Designing a nanobody against a Streptomyces YceI-like protein

How does a binder hold on to a surface that offers mostly grease and backbone? This site, on the lipid/polyisoprenoid-binding YceI-like domain-containing protein from Streptomyces, combines strands rich in aromatic and aliphatic side chains with proline-containing loops. A nanobody must fit those shapes without stranding polar groups away from water. Every structure and outcome here is a computed prediction, with no binding measurements behind it.

Target sequence: MTVDGTWAITYQGPTGDKQADLVLSTDGTTMTGTFDGTPIDDGEIHGTEFSYTAKLTSPAKIKVKTTGTVDGDTMSGKVKAAFMTFKFSGKRKAE

Starting nanobody: QVQLVESGGGLVQAGGSLRLSCAVSGRTSSIEFMGWFRQAPGKEREFVAGINWSGTRTYVADSAKGRFTISRDNAKNSVYLQMDSLKPEDTALYYCAAAVRAYLFAIGLPEGYDYWGQGTQVTVSS

Predicted starting complex, target first:
Amino acid sequence: MTVDGTWAITYQGPTGDKQADLVLSTDGTTMTGTFDGTPIDDGEIHGTEFSYTAKLTSPAKIKVKTTGTVDGDTMSGKVKAAFMTFKFSGKRKAE
Amino acid sequence: QVQLVESGGGLVQAGGSLRLSCAVSGRTSSIEFMGWFRQAPGKEREFVAGINWSGTRTYVADSAKGRFTISRDNAKNSVYLQMDSLKPEDTALYYCAAAVRAYLFAIGLPEGYDYWGQGTQVTVSS
């Protein structure tokens, strides 16, 4: 039900699957947290749909825009970075 | 240690096709990812397409999806960019680039690449 908690995000990288932790907290429609340790910006959630941005700094500075949908203990969505869009999936981590 | 030489650029009419080649030599065992970038006058260098060294995963910029295809020939240590349905907006200097270490969100940025070719000009006339 709630998106609050830690999620294991998986995306297919050029050398194999890559995982990152997405930590989320919500207050109404406002969503805060971290993506792979980087604070997210402009986090919003409306029903099961969410979005945020993040400014990654390693190995290069890039702004990513993420949109996604939560379904119970899973999530899925897209990350737009530079000139490309990458799909991801996620599973809620046990606490 | 790694040398990249592009070829195959030229002048083509809109709607036409070109195939760019990037010959890769040197310590190719250190390469994880290859990319094509382009730069039009007055614009920043932008990602066009990329392929991992094994050839099993490709990435194409949103502006080029459905028109450009990247491929690799392991026997010839070459990377190819097939450009179809060319538009005047595709006019640019096209660069081949190689990355020793590939990071997913950085493959679209010039800063993610360690070696660069000299570029080959593509000009698309109306």

Numbering runs sequentially along each chain, not by an antibody scheme. Each round makes substitutions in the parent, the best design so far.

Q: Round 1 tries N52L/Y59W in CDR2. Binder Asn52 and Tyr59 hydrogen-bond to the target backbone at Pro14 and Gln12, respectively. How well does the variant bind?

A: Less well than the parent, the prediction says. Both new residues meet target Pro14, and the tryptophan reaches Met84, but both hydrogen bonds vanish. Nonpolar contact apparently fails to repay that loss.

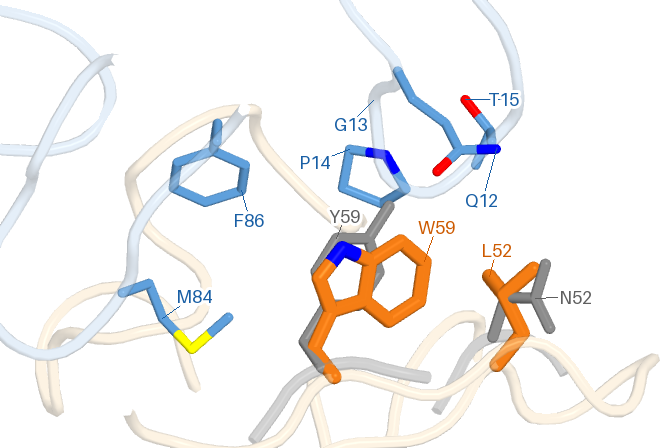
N52L/Y59W near target Gln12, Pro14 and Met84, with old side chains gray, new ones orange and target residues blue. Only one of the repeated predictions is pictured each time, with dashes for its possible hydrogen bonds; a bond that most other predictions lack is treated as absent in the text.

Q: Round 2 tries F105Y/I107W in CDR3. Binder Phe105 sits in a hydrophobic pocket lined by target Tyr11, Phe35, Leu56, Ile62, Val79, Ala81 and Phe86, while Ile107 rests against Met84 and Phe86. Is there a binding penalty?

A: A large one is predicted, and the binder can no longer be placed reliably. A buried hydroxyl at 105 or crowding at 107 could be responsible.

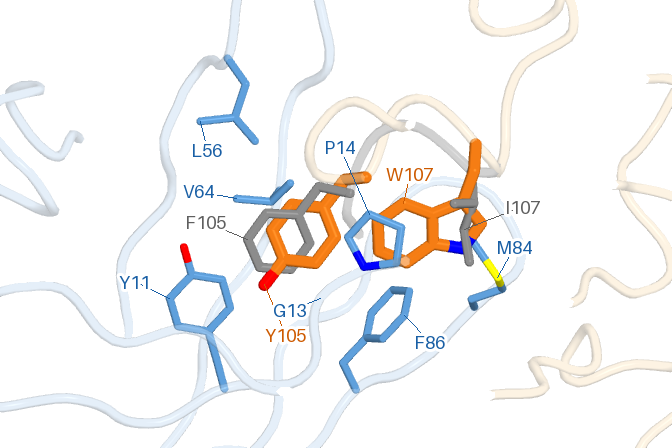
F105Y/I107W with target Tyr11, Leu56, Met84 and Phe86.

Q: For round 3, imagine the parent with L104S/G108Y. Binder Leu104 covers target Tyr11, Gly13, Pro14 and Phe86; Gly108 only grazes Ala82 to Met84. How would affinity compare?

A: Predicted affinity is far lower, with no trustworthy binding geometry. Serine may leave a hydrophobic patch uncovered, though the tyrosine could contribute too.

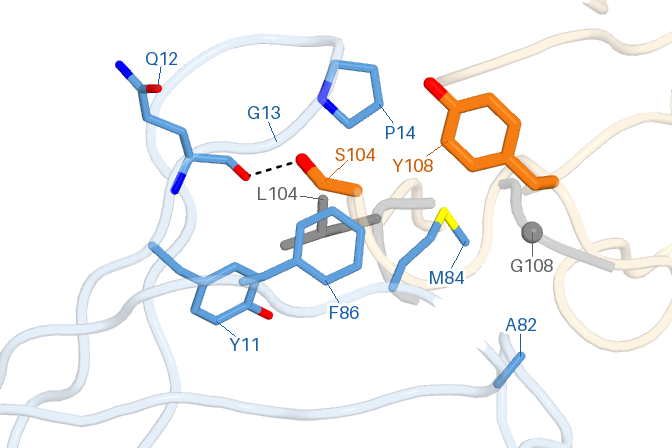
L104S/G108Y with target Tyr11, Pro14, Met84 and Phe86.

Q: Round 4 brings Y59G/F105M. Binder Tyr59 contacts target Gln12, Pro14 and Phe86, and Phe105 occupies the pocket. How does binding fare?

A: Probably far worse, and the modelled placement is again uncertain. Removing both rings plausibly costs too much rigid contact surface, but their shares cannot be separated.

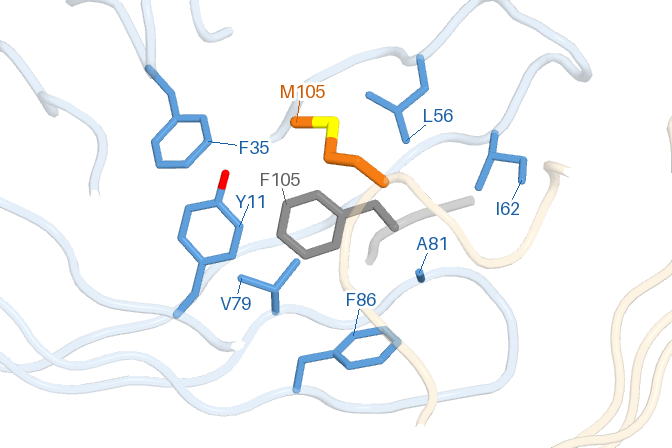
F105M amid target Tyr11, Phe35, Leu56 and Phe86.

Q: Round 5 tries Y103N/G108Y. Binder Tyr103 leans on target Pro59, and Gly108 skims the Ala82 loop. Is there a cost?

A: Yes, a predicted penalty. Asn103 still meets target Pro59 and Tyr108 reaches Ala81 and Met84, but binder Tyr59 loses its hydrogen bond and Phe105 loses target Phe35. The added bulk may displace its neighbours. Since a complex still forms with Tyr108, suspicion for round 3 leans toward Ser104.

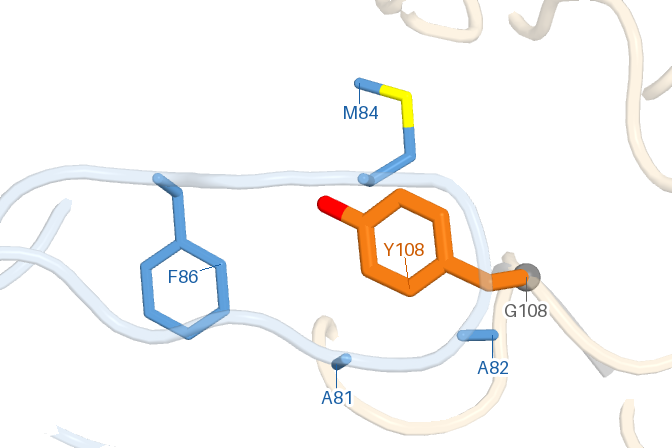
G108Y beside target Ala81 and Met84.

Q: In round 6, suppose the parent carries E32V/R57S. Binder Glu32, in CDR1, touches target Thr15, and Arg57, in CDR2, touches Gln12. What happens to affinity?

A: It is predicted to be comparable, so the parent stays. The binder docks differently, however, with Val32 brushing target Met84 and Ser57 against Phe83, so this says little about the original contacts.

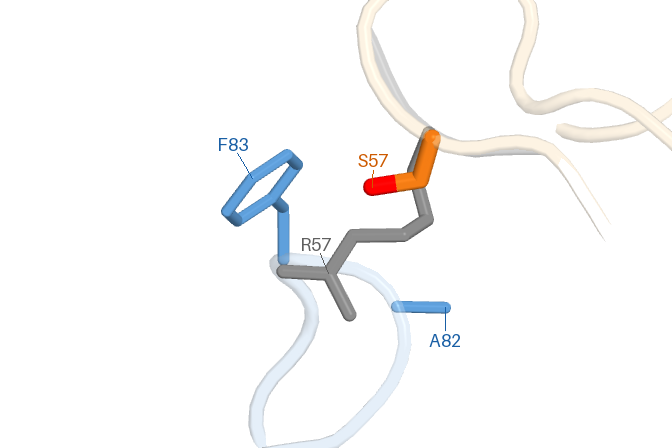
R57S near target Ala82 and Phe83, with the old binder laid onto the new pose.

Q: Round 7 tries R57M/E111S. Binder Arg57 lies against target Gln12, while Glu111 has no lasting contact. How well does this version bind?

A: Probably about as well as before. Met57 keeps the contact with target Gln12, and Ser111 just brushes Ala60. In this parent, the arginine's charge seems dispensable.

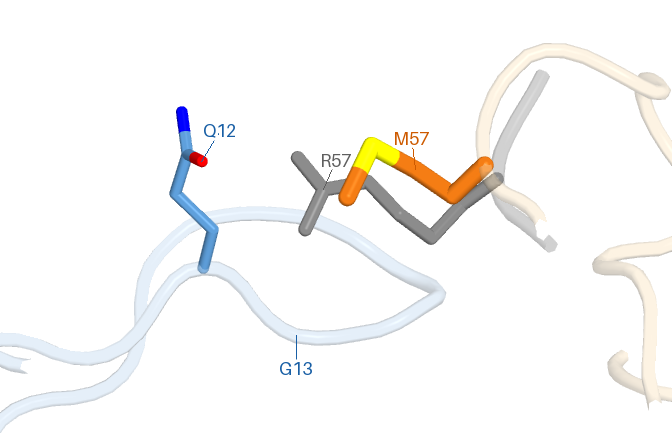
R57M beside target Gln12 and Gly13.

Q: Round 8 makes A102L/Y103A. Binder Ala102 touches target Pro14, and Tyr103 touches Pro59. Any penalty?

A: None is predicted, and no bonus either. Leu102 only skims target Pro14, while Ala103 still reaches Pro59, suggesting that this contact needs no ring.

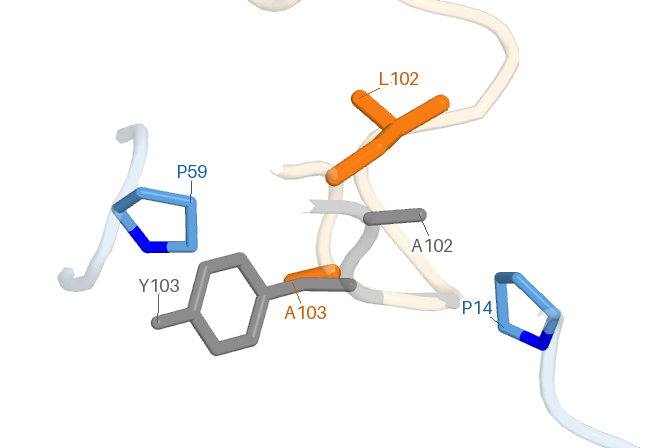
A102L/Y103A with target Pro14 and Pro59.

Q: For round 9, picture the parent with Y103K/L109I. Binder Tyr103 meets target Pro59, and Leu109 meets Ile62. How does affinity compare?

A: It is roughly unchanged in the prediction. Lys103 hydrogen-bonds to target Ser58, and Ile109 keeps the Ile62 contact. These look like even trades, and the starting design remains the parent.

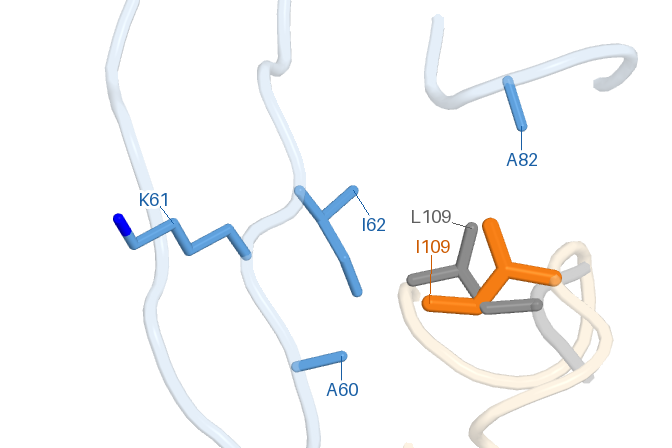
L109I near target Ile62 and Ala82.

Q: Round 10 tries F105W/A106Y. Binder Phe105 occupies the pocket, while Ala106 makes no persistent contact. How well does the result bind?

A: Probably better, and it becomes the parent. Trp105 stays against target Tyr11, Leu56, Val79 and Phe86. Tyr106 lies along Leu56, Ser58, Pro59, Ala60 and Ile62 of the target, hydrogen-bonding to the backbone of Ser58 and Ala60. Engaging that loop is a plausible source of the gain, although neither substitution is tested alone.

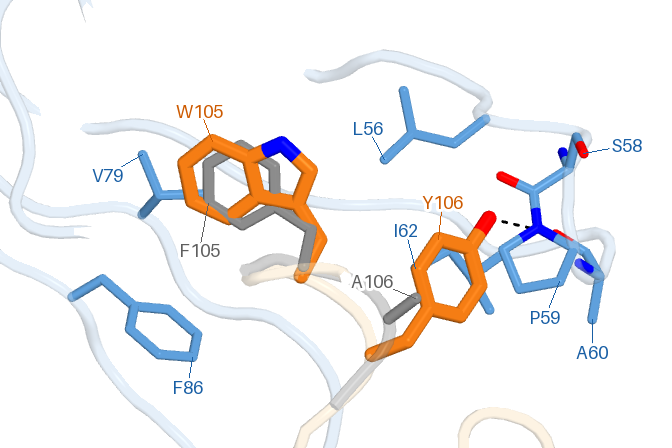
F105W/A106Y with target Leu56, Ser58, Ala60 and Phe86.

Q: Round 11 makes T58S in CDR2, where binder Thr58 has no regular contact with the target. Does binding pay a price?

A: Neither a price nor a reward is predicted, and the parent is kept. Ser58 also stays clear of the target, so the missing methyl probably matters little, though binder Arg57 slips off target Pro14.

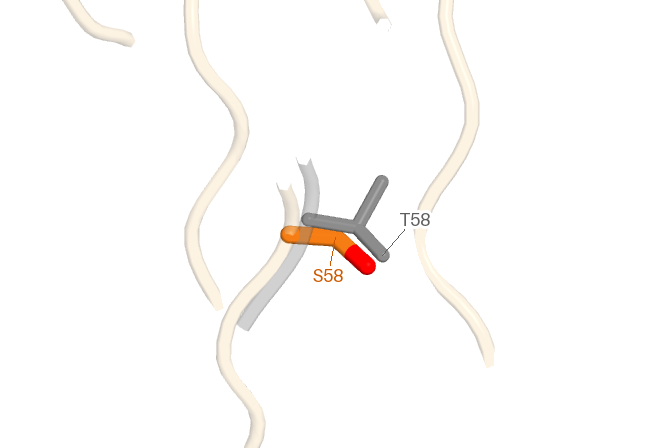
T58S, with no target residue close enough to draw.

Q: In round 12, imagine L104F alone. Binder Leu104 covers target Tyr11, Gly13, Pro14 and Phe86. Where would affinity stand?

A: Higher, by prediction, so Phe104 is carried forward. The ring gives up target Pro14 but adds Gln12 and Lys18, probably because a flat face suits the strand surface around Gly13. Nearby, binder Phe33 and Ala102 gain target Thr15, and Tyr59 bonds to the Thr85 backbone. The gain comes despite losing binder Asn52's hydrogen bond and a salt bridge from Arg57 to target Asp17.

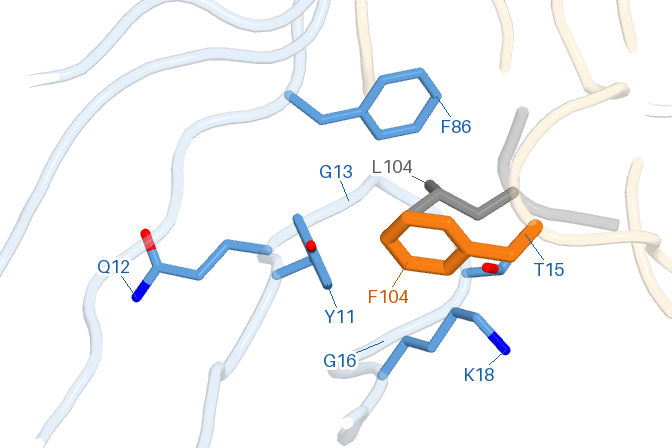
L104F against target Tyr11, Gln12, Gly13, Lys18 and Phe86.

Q: Round 13 tries E111S/G112Q in CDR3. Binder Glu111 now touches target Ala60, while Gly112 has no consistent contact. How does binding respond?

A: It probably improves, and both substitutions join the parent. Ser111 leaves the target and Gln112 merely brushes Pro59, so direct contacts explain little. Binder Arg57 regains its salt bridge with target Asp17, hinting at an indirect effect.

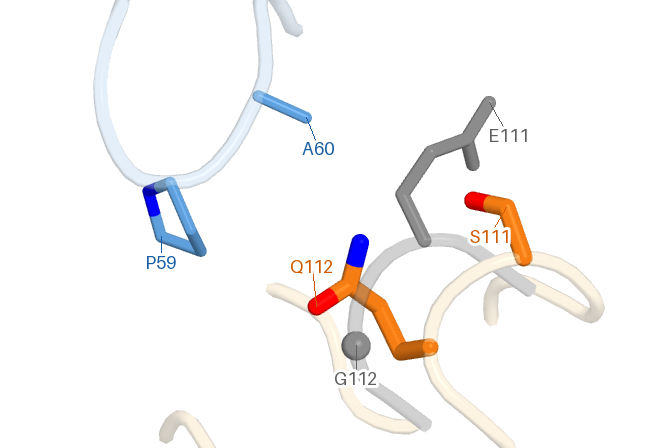
E111S/G112Q near target Pro59 and Ala60.

Q: Round 14 makes F33H in CDR1. Binder Phe33 rests against target Pro14 and Thr15. Is there a penalty?

A: Yes, a large predicted one. His33 keeps target Pro14 but loses Thr15, and binder Arg57 also leaves Pro14. A smaller, more polar ring seems a poor cover for this turn.

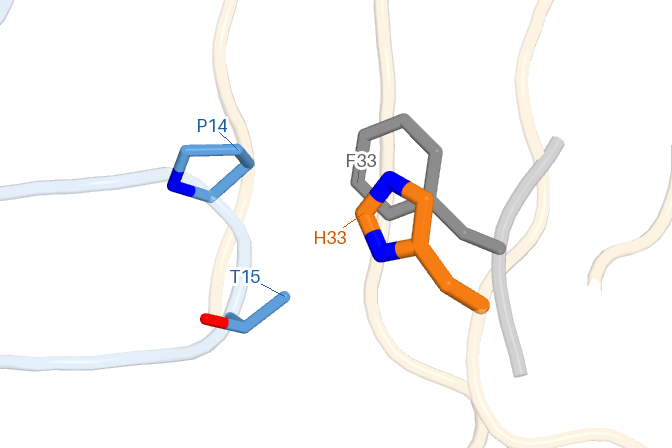
F33H beside target Pro14 and Thr15.

Q: For round 15, consider the parent with R57S/L109F. Binder Arg57 now hydrogen-bonds to the backbone of target Gly13 and Gly16 and pairs with Asp17; Leu109 touches Ala82. How would affinity compare?

A: It is predicted to be far lower. Ser57 bonds only to the target's Pro14 backbone, while Phe109 spreads over Ile62, Ala81 and Ala82. Losing the arginine's network is a likely cause, though the bulkier 109 may share the blame.

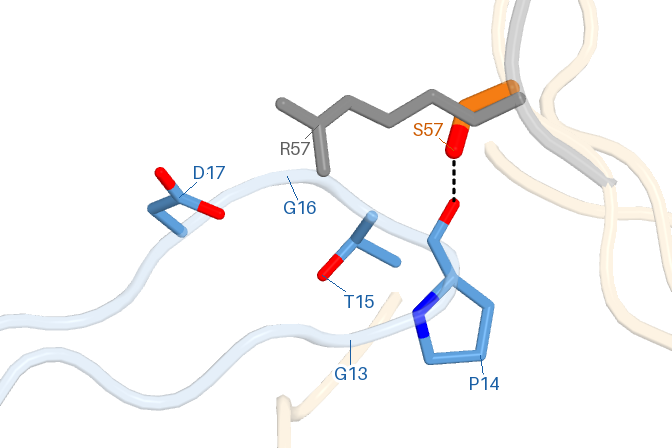
R57S by target Gly13, Pro14, Gly16 and Asp17.

Q: Round 16 tries R57M/Y103F. Binder Arg57 holds the target's Gly13 to Asp17 turn, and Tyr103 touches Pro59. How well does this one bind?

A: Probably less well. Phe103 keeps target Pro59, and Met57 touches Pro14 and Gly16 but forms neither the hydrogen bonds nor the salt bridge. Methionine was tolerated in round 7, when the arginine made no such bonds, so a residue's value appears to depend on its surroundings.

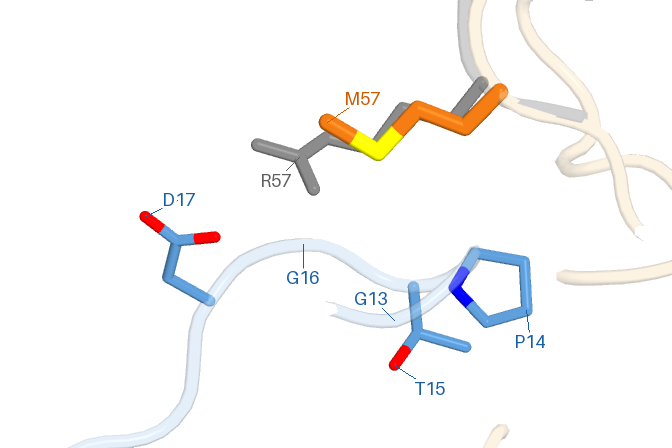
R57M by target Pro14, Gly16 and Asp17.

Q: Round 17 makes F104L/Q112E. Binder Phe104 spans target Tyr11 to Gly13, Lys18 and Phe86, and Gln112 grazes Pro59. Any cost?

A: A heavy one is predicted. Leu104 returns to target Pro14, abandoning Gln12 and Lys18, and the Thr15 and Thr85 contacts gained in round 12 disappear. That reversal points to the leucine, although Glu112, lightly touching target Pro59 and Ala60, adds a charge that could also matter.

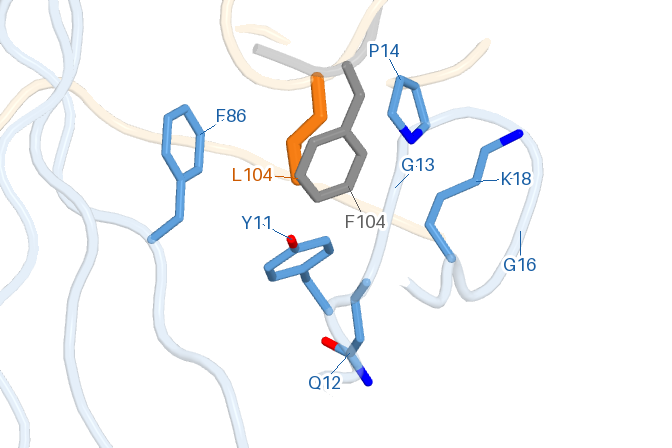
F104L with target Tyr11, Gln12, Pro14 and Lys18.

Q: In round 18, imagine Y106R alone. Binder Tyr106 lines the target's Ser58 to Ile62 stretch and bonds to its backbone. How would affinity compare?

A: Predicted affinity is far lower. Arg106 keeps the hydrogen bonds to target Ser58 and Ala60 but lies less snugly against Ser58, and binder Phe33 and Tyr59 lose their holds on target Thr15 and Thr85. Those backbone bonds seem insufficient without a neutral ring against this largely nonpolar loop.

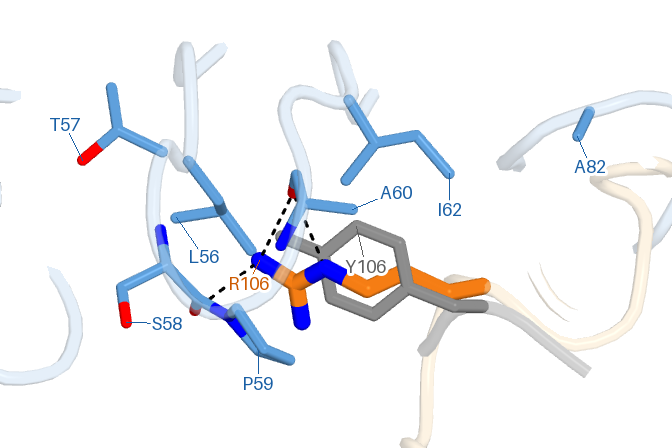
Y106R along target Ser58, Pro59, Ala60 and Ile62.

The best design overall comes from round 13 and carries L104F/F105W/A106Y/E111S/G112Q. It is predicted to bind far better than the start, with a confidently modelled interface.

Final sequence: QVQLVESGGGLVQAGGSLRLSCAVSGRTSSIEFMGWFRQAPGKEREFVAGINWSGTRTYVADSAKGRFTISRDNAKNSVYLQMDSLKPEDTALYYCAAAVRAYFWYIGLPSQYDYWGQGTQVTVSS

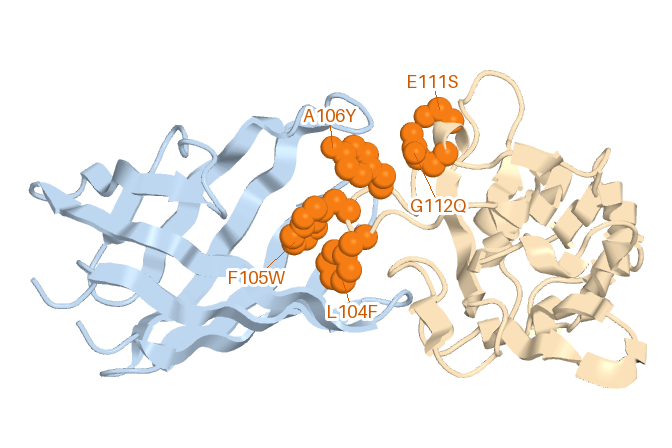
The final complex, with the target pale blue, the binder pale orange and side chains that differ from the start as orange spheres.

For this target, the predictions favor an aromatic run in CDR3: Phe104 across the target's strands, Trp105 in its hydrophobic pocket and Tyr106 along its Pro59 loop. Around that core, they favor binder Phe33 against target Pro14 and Thr15, Arg57 where it can reach backbone and Asp17, and Tyr59 supplying both a ring and a backbone hydrogen bond. Binder positions 58, 102 and 103 look more forgiving, while Ser111 and Gln112 help as a pair for unclear reasons.

The predictions disfavor histidine at binder position 33 and arginine at 106. More tentatively, since these substitutions come in pairs, they argue against shrinking 104, putting tyrosine or methionine at 105, adding bulk at 107 to 109, and exchanging CDR2's polar bonds for nonpolar contact alone.